The target is a MarR family transcriptional regulator from unclassified Candidatus Bathyarchaeota: MHVIMTYGKDSFDRKLPEDFSLLCMLSNLGVTSRETALSSEEIAERIHLQTDSIARLITKLIDKGLVASIEVENIEKFYVTLDGVRRVLTLYS

The starting antibody Fv, with its heavy (HC) and light (LC) chains each numbered sequentially: VH: EVQLVESGGVVVQPGGSLRLSCAASGFTFSKSGMSWVRQAPGKGLEWVSLIRARLRFTYYADSVKGRFTISRDNSKNSLYLQMSSLRAEDTALYYCASDNYDGERPYFNGLQVWGKGTTVTVSS VL: DIQMTQSPSSLSASVGDRVTITCQASQVVVIDLNWYQQKPGKAPKLLIYDASKLHTGVPSRFSGSGSGTDFTFTISSLQPEDIATYYCQQYLEDVWTFGPGTKVDIK

This is the structural model for those sequences.
């Protein structure tokens, strides 16, 4: 999703960065383990984003250590790491 | 033994072009994100550009976008900055820096390795 | 671009003093904020990453805290070797920015 989500509208009007929004969506979908990992195409289908946008955002999240990649039958798949889940939880503290 | 060595800094006229190089050793260059950071005399740090290891996405500060091009050659463990349309404001010490991490944290968390810098002077 | 400010721009303190530097981002950066030390004539050195995590080999007198837009860097007991300029840096977006720096001197 390219639309930046706004949190705390009752308290303040703020938007989340695109990569953090994707991180939150993947965490909410339960894409948080090797067993639940999804390919770029599966992620694009689930959240209605272009594959090129997914590649850019996933690369940024991997570089931050918030998403990991694995290879399953020659297909690269991604999941949110423990640190990624922790980063998402900073919104609710 | 982790090392970054910049080169190519010289005096150049406004409107000119220049290519900086950074040679890396002692770590897995192909897995590291690489940045250029500059510091004008007596001033603070200014991030210039980043090239990521994965898929080689590139990013630029607004002050240099359209004039500078970052690139890397993983076979030569080298990072480059092609500068064009140089201005007096580009006068600075240019650092090469890396998120080089091989230990317990395989992801980017800051610029851990820095070179000594190479000086670019743009003057008429 | 996310603009960063730091306060104070400079300070002088005695050995053993507690030193506090603040950094503010123009937009939420969550915890994607680092702190660097630069001694005169030297390249910068990473001290704190992800707002509060101490980089390997950095003395425990250095610490960081904060989230969102407001961040604090603390030296619990200032030492002579801590004379330097300290910079915050956000890495949330594709374009990274450093704060203007805080120069720390010994009285």
């Amino acid at each position: 999703m390219h639309v930046i989500m706004t949190y705390g509208k009752d308290s303040f009007d703020r938007k989340l960065p695109e990569d953090f929004s994707l991180l939150c969506m993947l965490s909410n979908l339960g894409v948080t383990s090797r067993e639940t990992a999804l390919s770029s195409e599966e992620i694009a289908e689930r959240i209605h984003l272009q594959t090129d946008s997914i590649a850019r955002l996933i690369t940024k999240l991997i570089d931050k250590g918030l998403v990991a990649s694995i290879e399953v039958e020659n297909i690269e798949k991604f999941y949110v790491t423990l640190d990624g889940v922790r980063r998402v939880l900073t919104l609710y503290s | 033994e982790v090392q970054l060595v910049e080169s190519g800094g010289v005096v150049v006229q406004p409107g000119g072009s220049l290519r900086l190089s950074c040679a890396a050793s002692g770590f897995t260059f192909s897995k590291s994100g690489m940045s250029w950071v500059r510091q004008a005399p007596g001033k603070g740090l200014e991030w210039v550009s980043l090239i990521r290891a994965r898929l080689r996405f590139t990013y630029y500060a607004d002050s240099v976008k359209g004039r500078f091009t970052i690139s890397r050659d993983n076979s030569k463990n080298s990072l480059y900055l092609q500068m064009s349309s140089l201005r007096a404001e580009d006068t600075a010490l240019y650092y090469c820096a890396s998120d080089n991490y091989d230990g317990e944290r395989p992801y980017f968390n800051g610029l851990q390795v820095w070179g000594k810098g190479t000086t670019v002077t743009v003057s008429s | 671009d996310i603009q960063m400010t730091q306060s104070p721009s400079s300070l002088s303190a005695s050995v053993g003093d507690r030193v506090t530097i603040t950094c503010q981002a123009s937009q939420v950066v969550v915890i994607d904020l680092n702190w660097y030390q630069q001694k005169p004539g030297k390249a910068p050195k990473l001290l704190i990453y992800d707002a509060s995590k101490l980089h390997t080999g950095v003395p425990s007198r250095f610490s960081g805290s904060g989230s969102g837009t407001d961040f604090t860097f603390t030296i619990s007991s200032l030492q002579p070797e801590d004379i330097a300029t300290y910079y915050c840096q956000q890495y949330l977006e594709d374009v990274w920015t450093f704060g203007p720096g805080t120069k720390v001197d010994i009285k």

All structures and binding effects described here are computed predictions, not experimental findings.

Following HC R52Y, the antibody is predicted to bind far more weakly. In the starting design, which serves as the template, this CDR-H2 arginine lies against target T59 and K60 and forms a salt bridge with D63. Tyrosine cannot supply that positive charge, a likely reason why no reliable binding pose emerges.

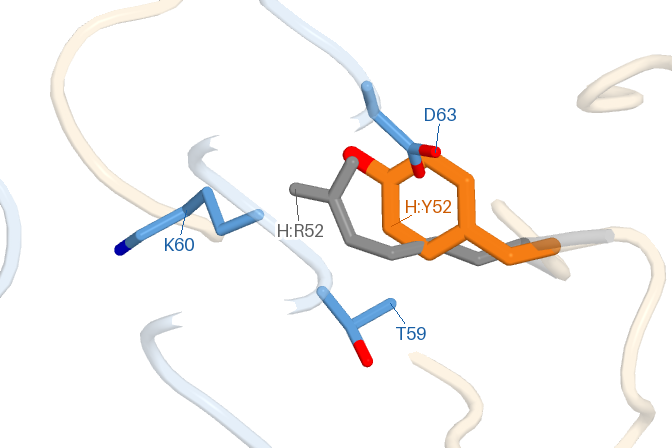
HC R52Y overlaid on the template's pose near target T59, K60 and D63, with the old side chain gray, the new one orange and target residues blue. Each close-up shows one of several predicted models, with close polar atoms joined by dashes; the text follows the consensus of the predictions, so the two can differ.

With HC L55Y/F57L in place, the design is expected to underperform the template. HC L55 only grazes target A55 and T59, whereas HC F57 covers A55, R56 and T59 on the target helix. The variant cannot be placed with confidence, and either the added bulk or the lost ring could be responsible.

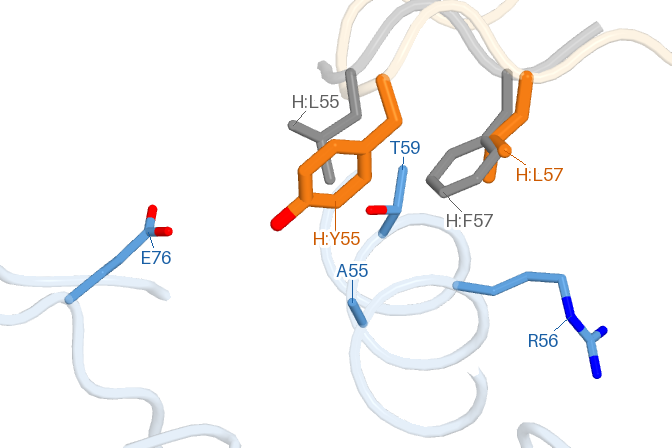
HC L55Y/F57L beside target A55, R56, T59 and E76.

According to the model, LC I31D leaves binding about the same, and it is not kept. The CDR-L1 isoleucine rests against target R87, while aspartate merely brushes R87 and T90 without forming a salt bridge. Neighboring LC D32 also comes close to the like charge of target D19.

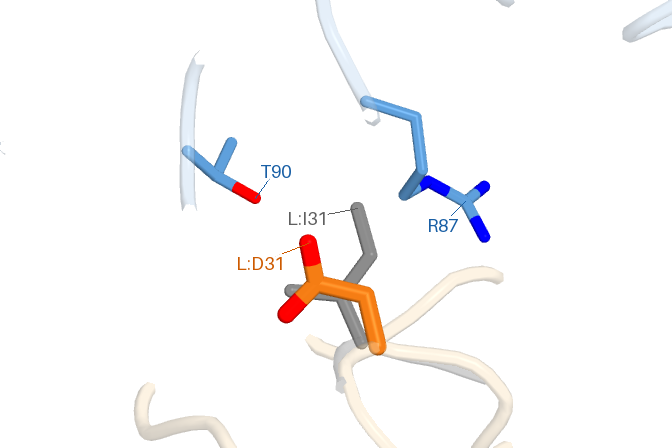
LC I31D with target R87 and T90.

Once HC Y107I/LC E93Q is made, the predicted interaction is roughly preserved, and the template stands. In CDR-H3, tyrosine contacts target K64 and G65 and hydrogen-bonds to D83; isoleucine only skims D63 and G65. In CDR-L3, glutamine loses the glutamate's marginal contacts with target P17 and K60. New hydrogen bonds from LC S67 and the LC G68 backbone to target Y7 may compensate.

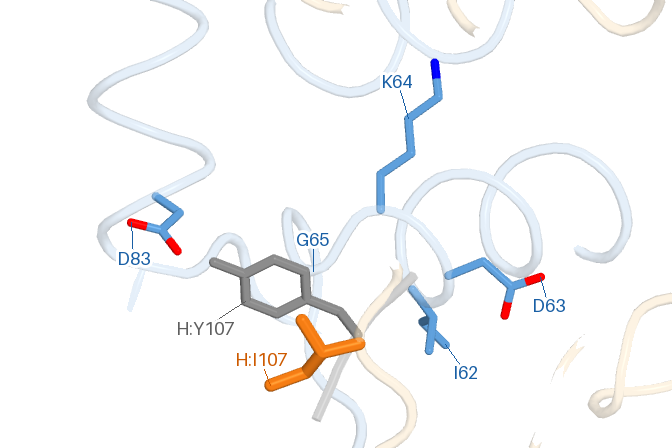
HC Y107I near target D63, K64, G65 and D83.

HC R52K/LC D94G counts as a predicted loss for binding. Lysine keeps the charge that pairs with target D63 but has different reach and hydrogen-bonding geometry, while glycine removes the CDR-L3 salt bridge to target K60. The pose becomes uncertain, and the two effects cannot be separated.

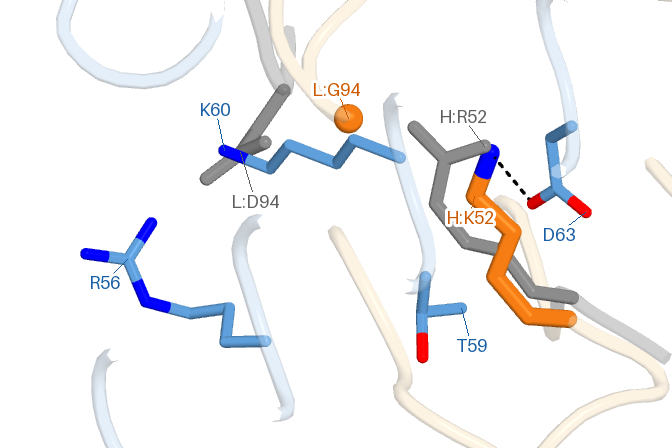
HC R52K/LC D94G with target R56, T59, K60 and D63.

Following HC Y107P/LC V28P, computed binding is stronger, and this design becomes the template. HC P107 retains contact with target G65 but gives up K64 and the hydrogen bond to D83. In CDR-L1, proline loses the valine's contact with target R14, while elsewhere HC R52 gains packing against target D63. These contacts hardly explain the improvement; either proline might stiffen its loop in a useful shape.

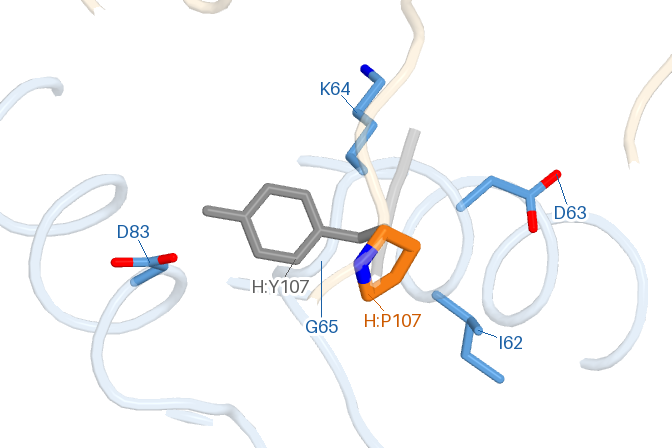
HC Y107P near target D63, K64, G65 and D83.

With HC L55N/LC D94E in place, predicted binding falls far below the template's, and no dependable pose is found. HC L55 has only a glancing contact with target A55 and T59, but LC D94 pairs with target K60. Glutamate keeps the charge, so its extra length may fit poorly, although the asparagine could also contribute.

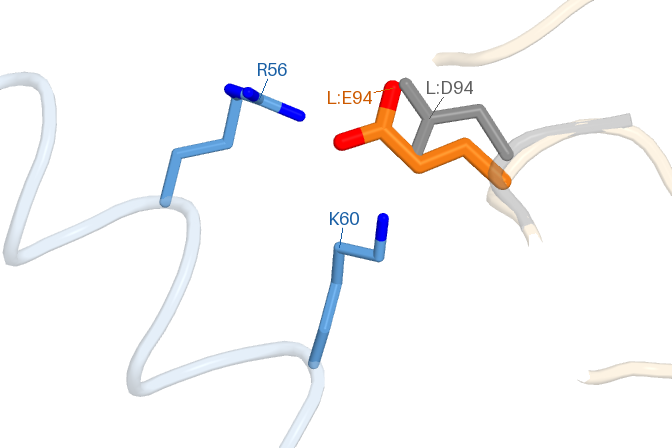
LC D94E overlaid on the template's pose near target R56 and K60.

In the model, HC R54Y/LC K53H sharply decreases binding and leaves the pose unresolved. HC R54 hydrogen-bonds to target T59, lies along T59, I62 and F78, and forms a salt bridge with E76. LC K53, in CDR-L2, scarcely reaches target D83. Losing the arginine's combination of packing and charge is the likelier cause, though it is not tested alone.

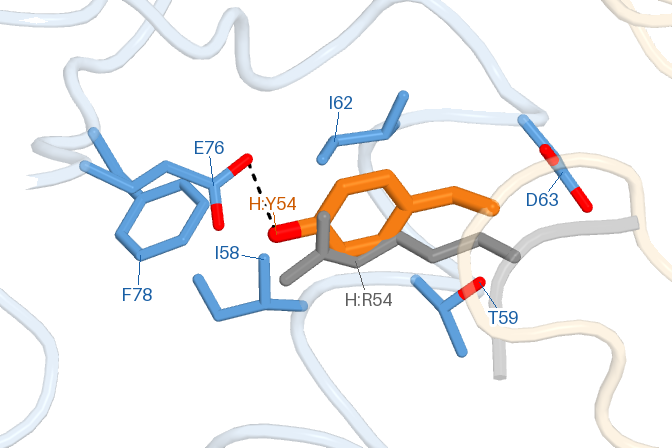
HC R54Y among target T59, I62, E76 and F78.

Once LC D94S is made, the computed interaction is severely undermined, with no convincing pose. Serine is small and polar but cannot form the salt bridge to target K60. This single substitution suggests that hydrogen-bonding ability is no replacement for the charge.

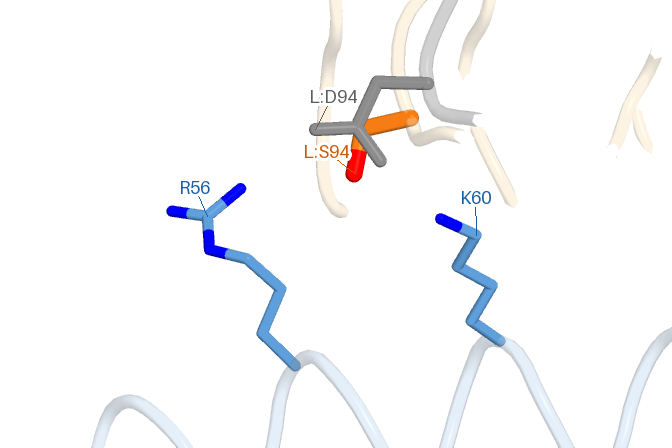
LC D94S with target R56 and K60.

LC V30A/K53F is a setback for predicted binding. In this template, the CDR-L1 valine touches target F20, R87 and L91, whereas alanine hardly reaches R87. LC F53 makes no consistent contact, losing the lysine's faint one with target D83. Uncovering the hydrophobic patch plausibly explains the decline, though both substitutions may matter.

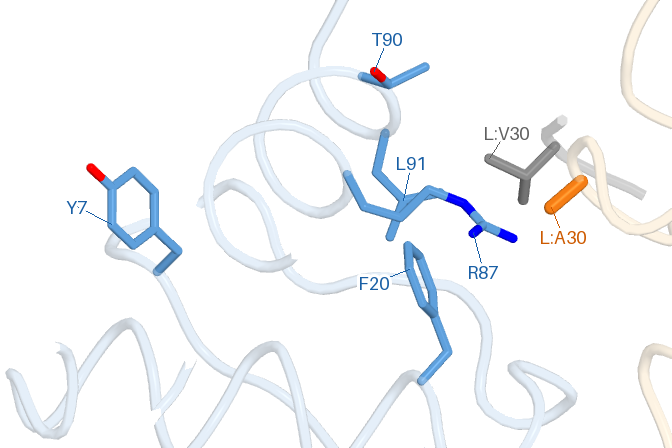
LC V30A near target F20, R87 and L91.

Following LC Y91N, the antibody is expected to bind more weakly. The CDR-L3 tyrosine leans on target K64, which asparagine only grazes. The pose shifts and HC N109 comes against that lysine, apparently without making up the difference.

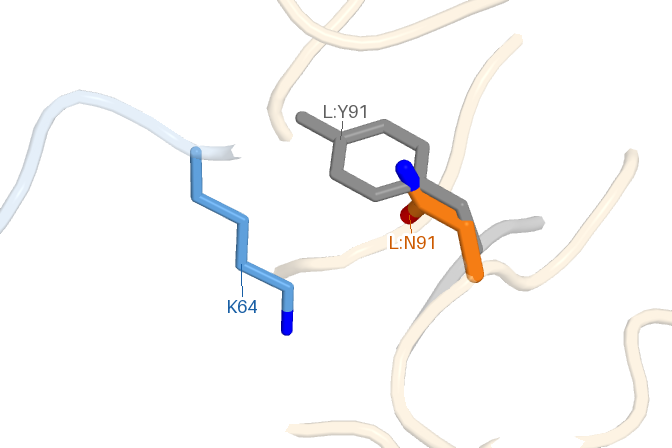
LC Y91N beside target K64.

With LC Y91T/L92V in place, the design is predicted to outbind the template and replaces it. LC T91 scarcely touches target K64, while LC V92 keeps the leucine's contacts with target P17 and F20 and its backbone hydrogen bond to K64. HC F108 gains a backbone-to-backbone hydrogen bond with target D63, and LC D32 settles against target K64, although HC R52 loses its packing on D63.

The smaller, β-branched pair may let the loops seat better, but neither substitution can be credited alone. The ring at LC 91 is evidently dispensable here, so its loss may not fully explain the asparagine result.

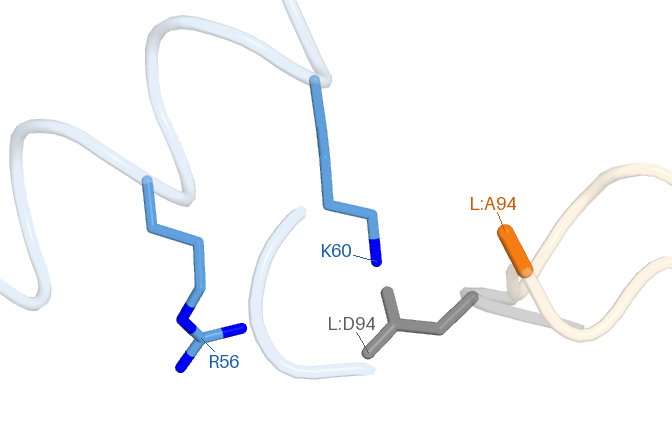
LC D94A with target R56 and K60.

Correction of sequence: the design just described follows one other, LC D94A, made on the template that carries only the two prolines. According to the model, that substitution greatly decreases binding and is discarded. Alanine removes the carboxylate that pairs with target K60 and, as with serine, no reliable pose remains. The template carried forward therefore keeps LC D94 alongside LC Y91T/L92V.

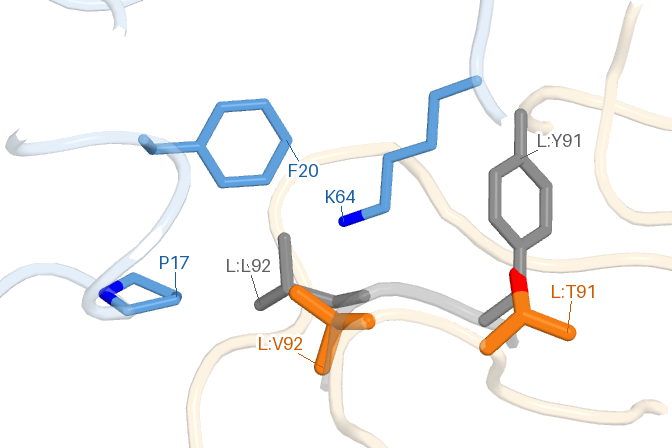
LC Y91T/L92V with target P17, F20 and K64.

Once LC V30Y is made, the modelled interaction is strengthened, and the substitution joins the template. Valine here contacts target F20 and L91; tyrosine keeps both and extends to L16 and P17. Broader coverage of this nonpolar patch seems to outweigh the packing lost between HC P107 and target G65, and between LC D32 and target F20 and K64.

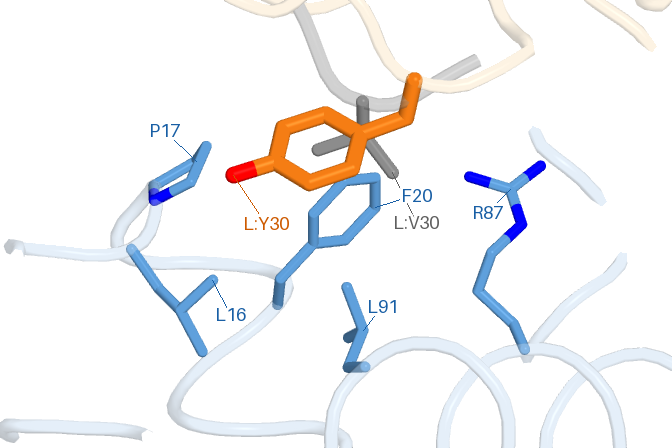
LC V30Y among target L16, P17, F20, R87 and L91.

HC F108K/LC D94R amounts to a large predicted loss, with no trustworthy pose. In the template, LC D94 bridges both target R56 and K60, so arginine probably turns attraction into repulsion. HC F108 bonds to target D63 through its backbone, which lysine could in principle also do, and its share of the loss is unknown.

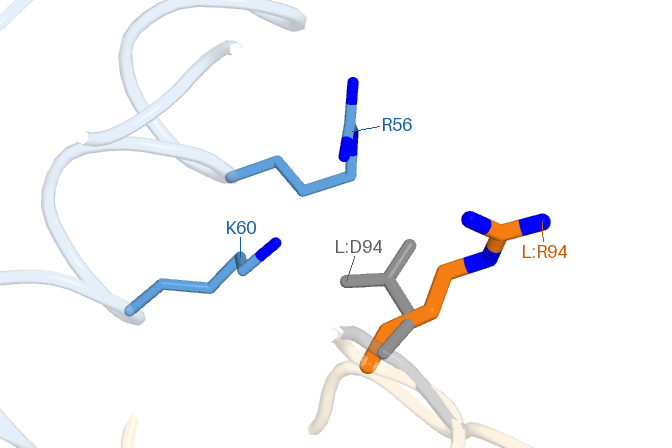
LC D94R overlaid on the template's pose near target R56 and K60.

Following HC F57M/LC I31W, predicted binding is about as strong as before, and the template is unchanged. Methionine keeps target R56 and T59 but cedes A55 to HC L55, while tryptophan adds target T90 to the R87 contact. HC P107 regains target G65, and LC E93 forms a salt bridge with target K60 as LC D94 loses its bridge to R56. These exchanges appear to cancel.

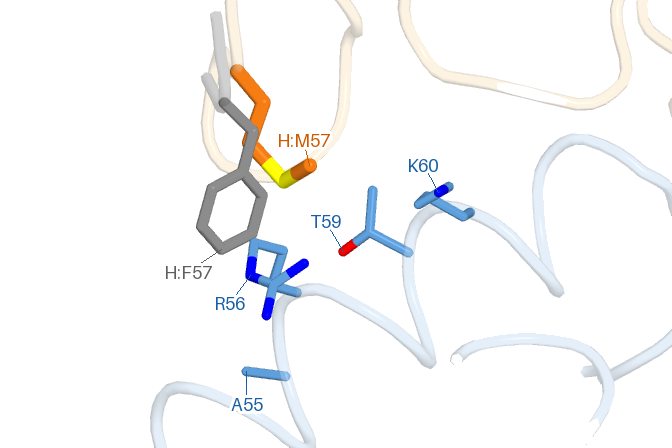
HC F57M beside target A55, R56, T59 and K60.

The best design carries HC Y107P and LC V28P/V30Y/Y91T/L92V, has a confidently modelled interface, and is predicted to bind far better than the start: VH: EVQLVESGGVVVQPGGSLRLSCAASGFTFSKSGMSWVRQAPGKGLEWVSLIRARLRFTYYADSVKGRFTISRDNSKNSLYLQMSSLRAEDTALYYCASDNYDGERPPFNGLQVWGKGTTVTVSS VL: DIQMTQSPSSLSASVGDRVTITCQASQPVYIDLNWYQQKPGKAPKLLIYDASKLHTGVPSRFSGSGSGTDFTFTISSLQPEDIATYYCQQTVEDVWTFGPGTKVDIK

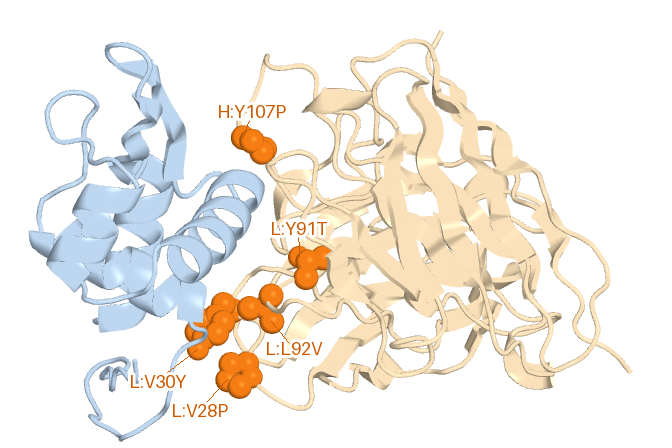
The final complex, with the target pale blue, the antibody pale orange and side chains that differ from the start as orange spheres.

For this target, the predictions favor a binder that matches the charges on and around the helix spanning A55 to K64. Arginines at HC 52 and 54 pair with target D63 and E76, aspartate at LC 94 with target R56 and K60, and aspartate at LC 32 with target K64 and R87. Nonpolar contacts complete the site: a large aromatic side chain at LC 30 covers target L16, P17, F20 and L91, and HC F57 lies on the helix. Backbone hydrogen bonds from HC F108 and LC V92 hold target D63 and K64.

Prolines at HC 107 and LC 28 are favored as a pair, as are LC T91 and V92. LC 31 tolerates varied side chains, and HC 57 accepts methionine, at least alongside LC W31. The predictions argue against tyrosine at HC 52, asparagine at LC 91 and, on evidence from paired substitutions, replacing HC R54 or shrinking LC 30. Above all they favor keeping LC D94, since every design that alters it fares worse, even the one that retains its charge.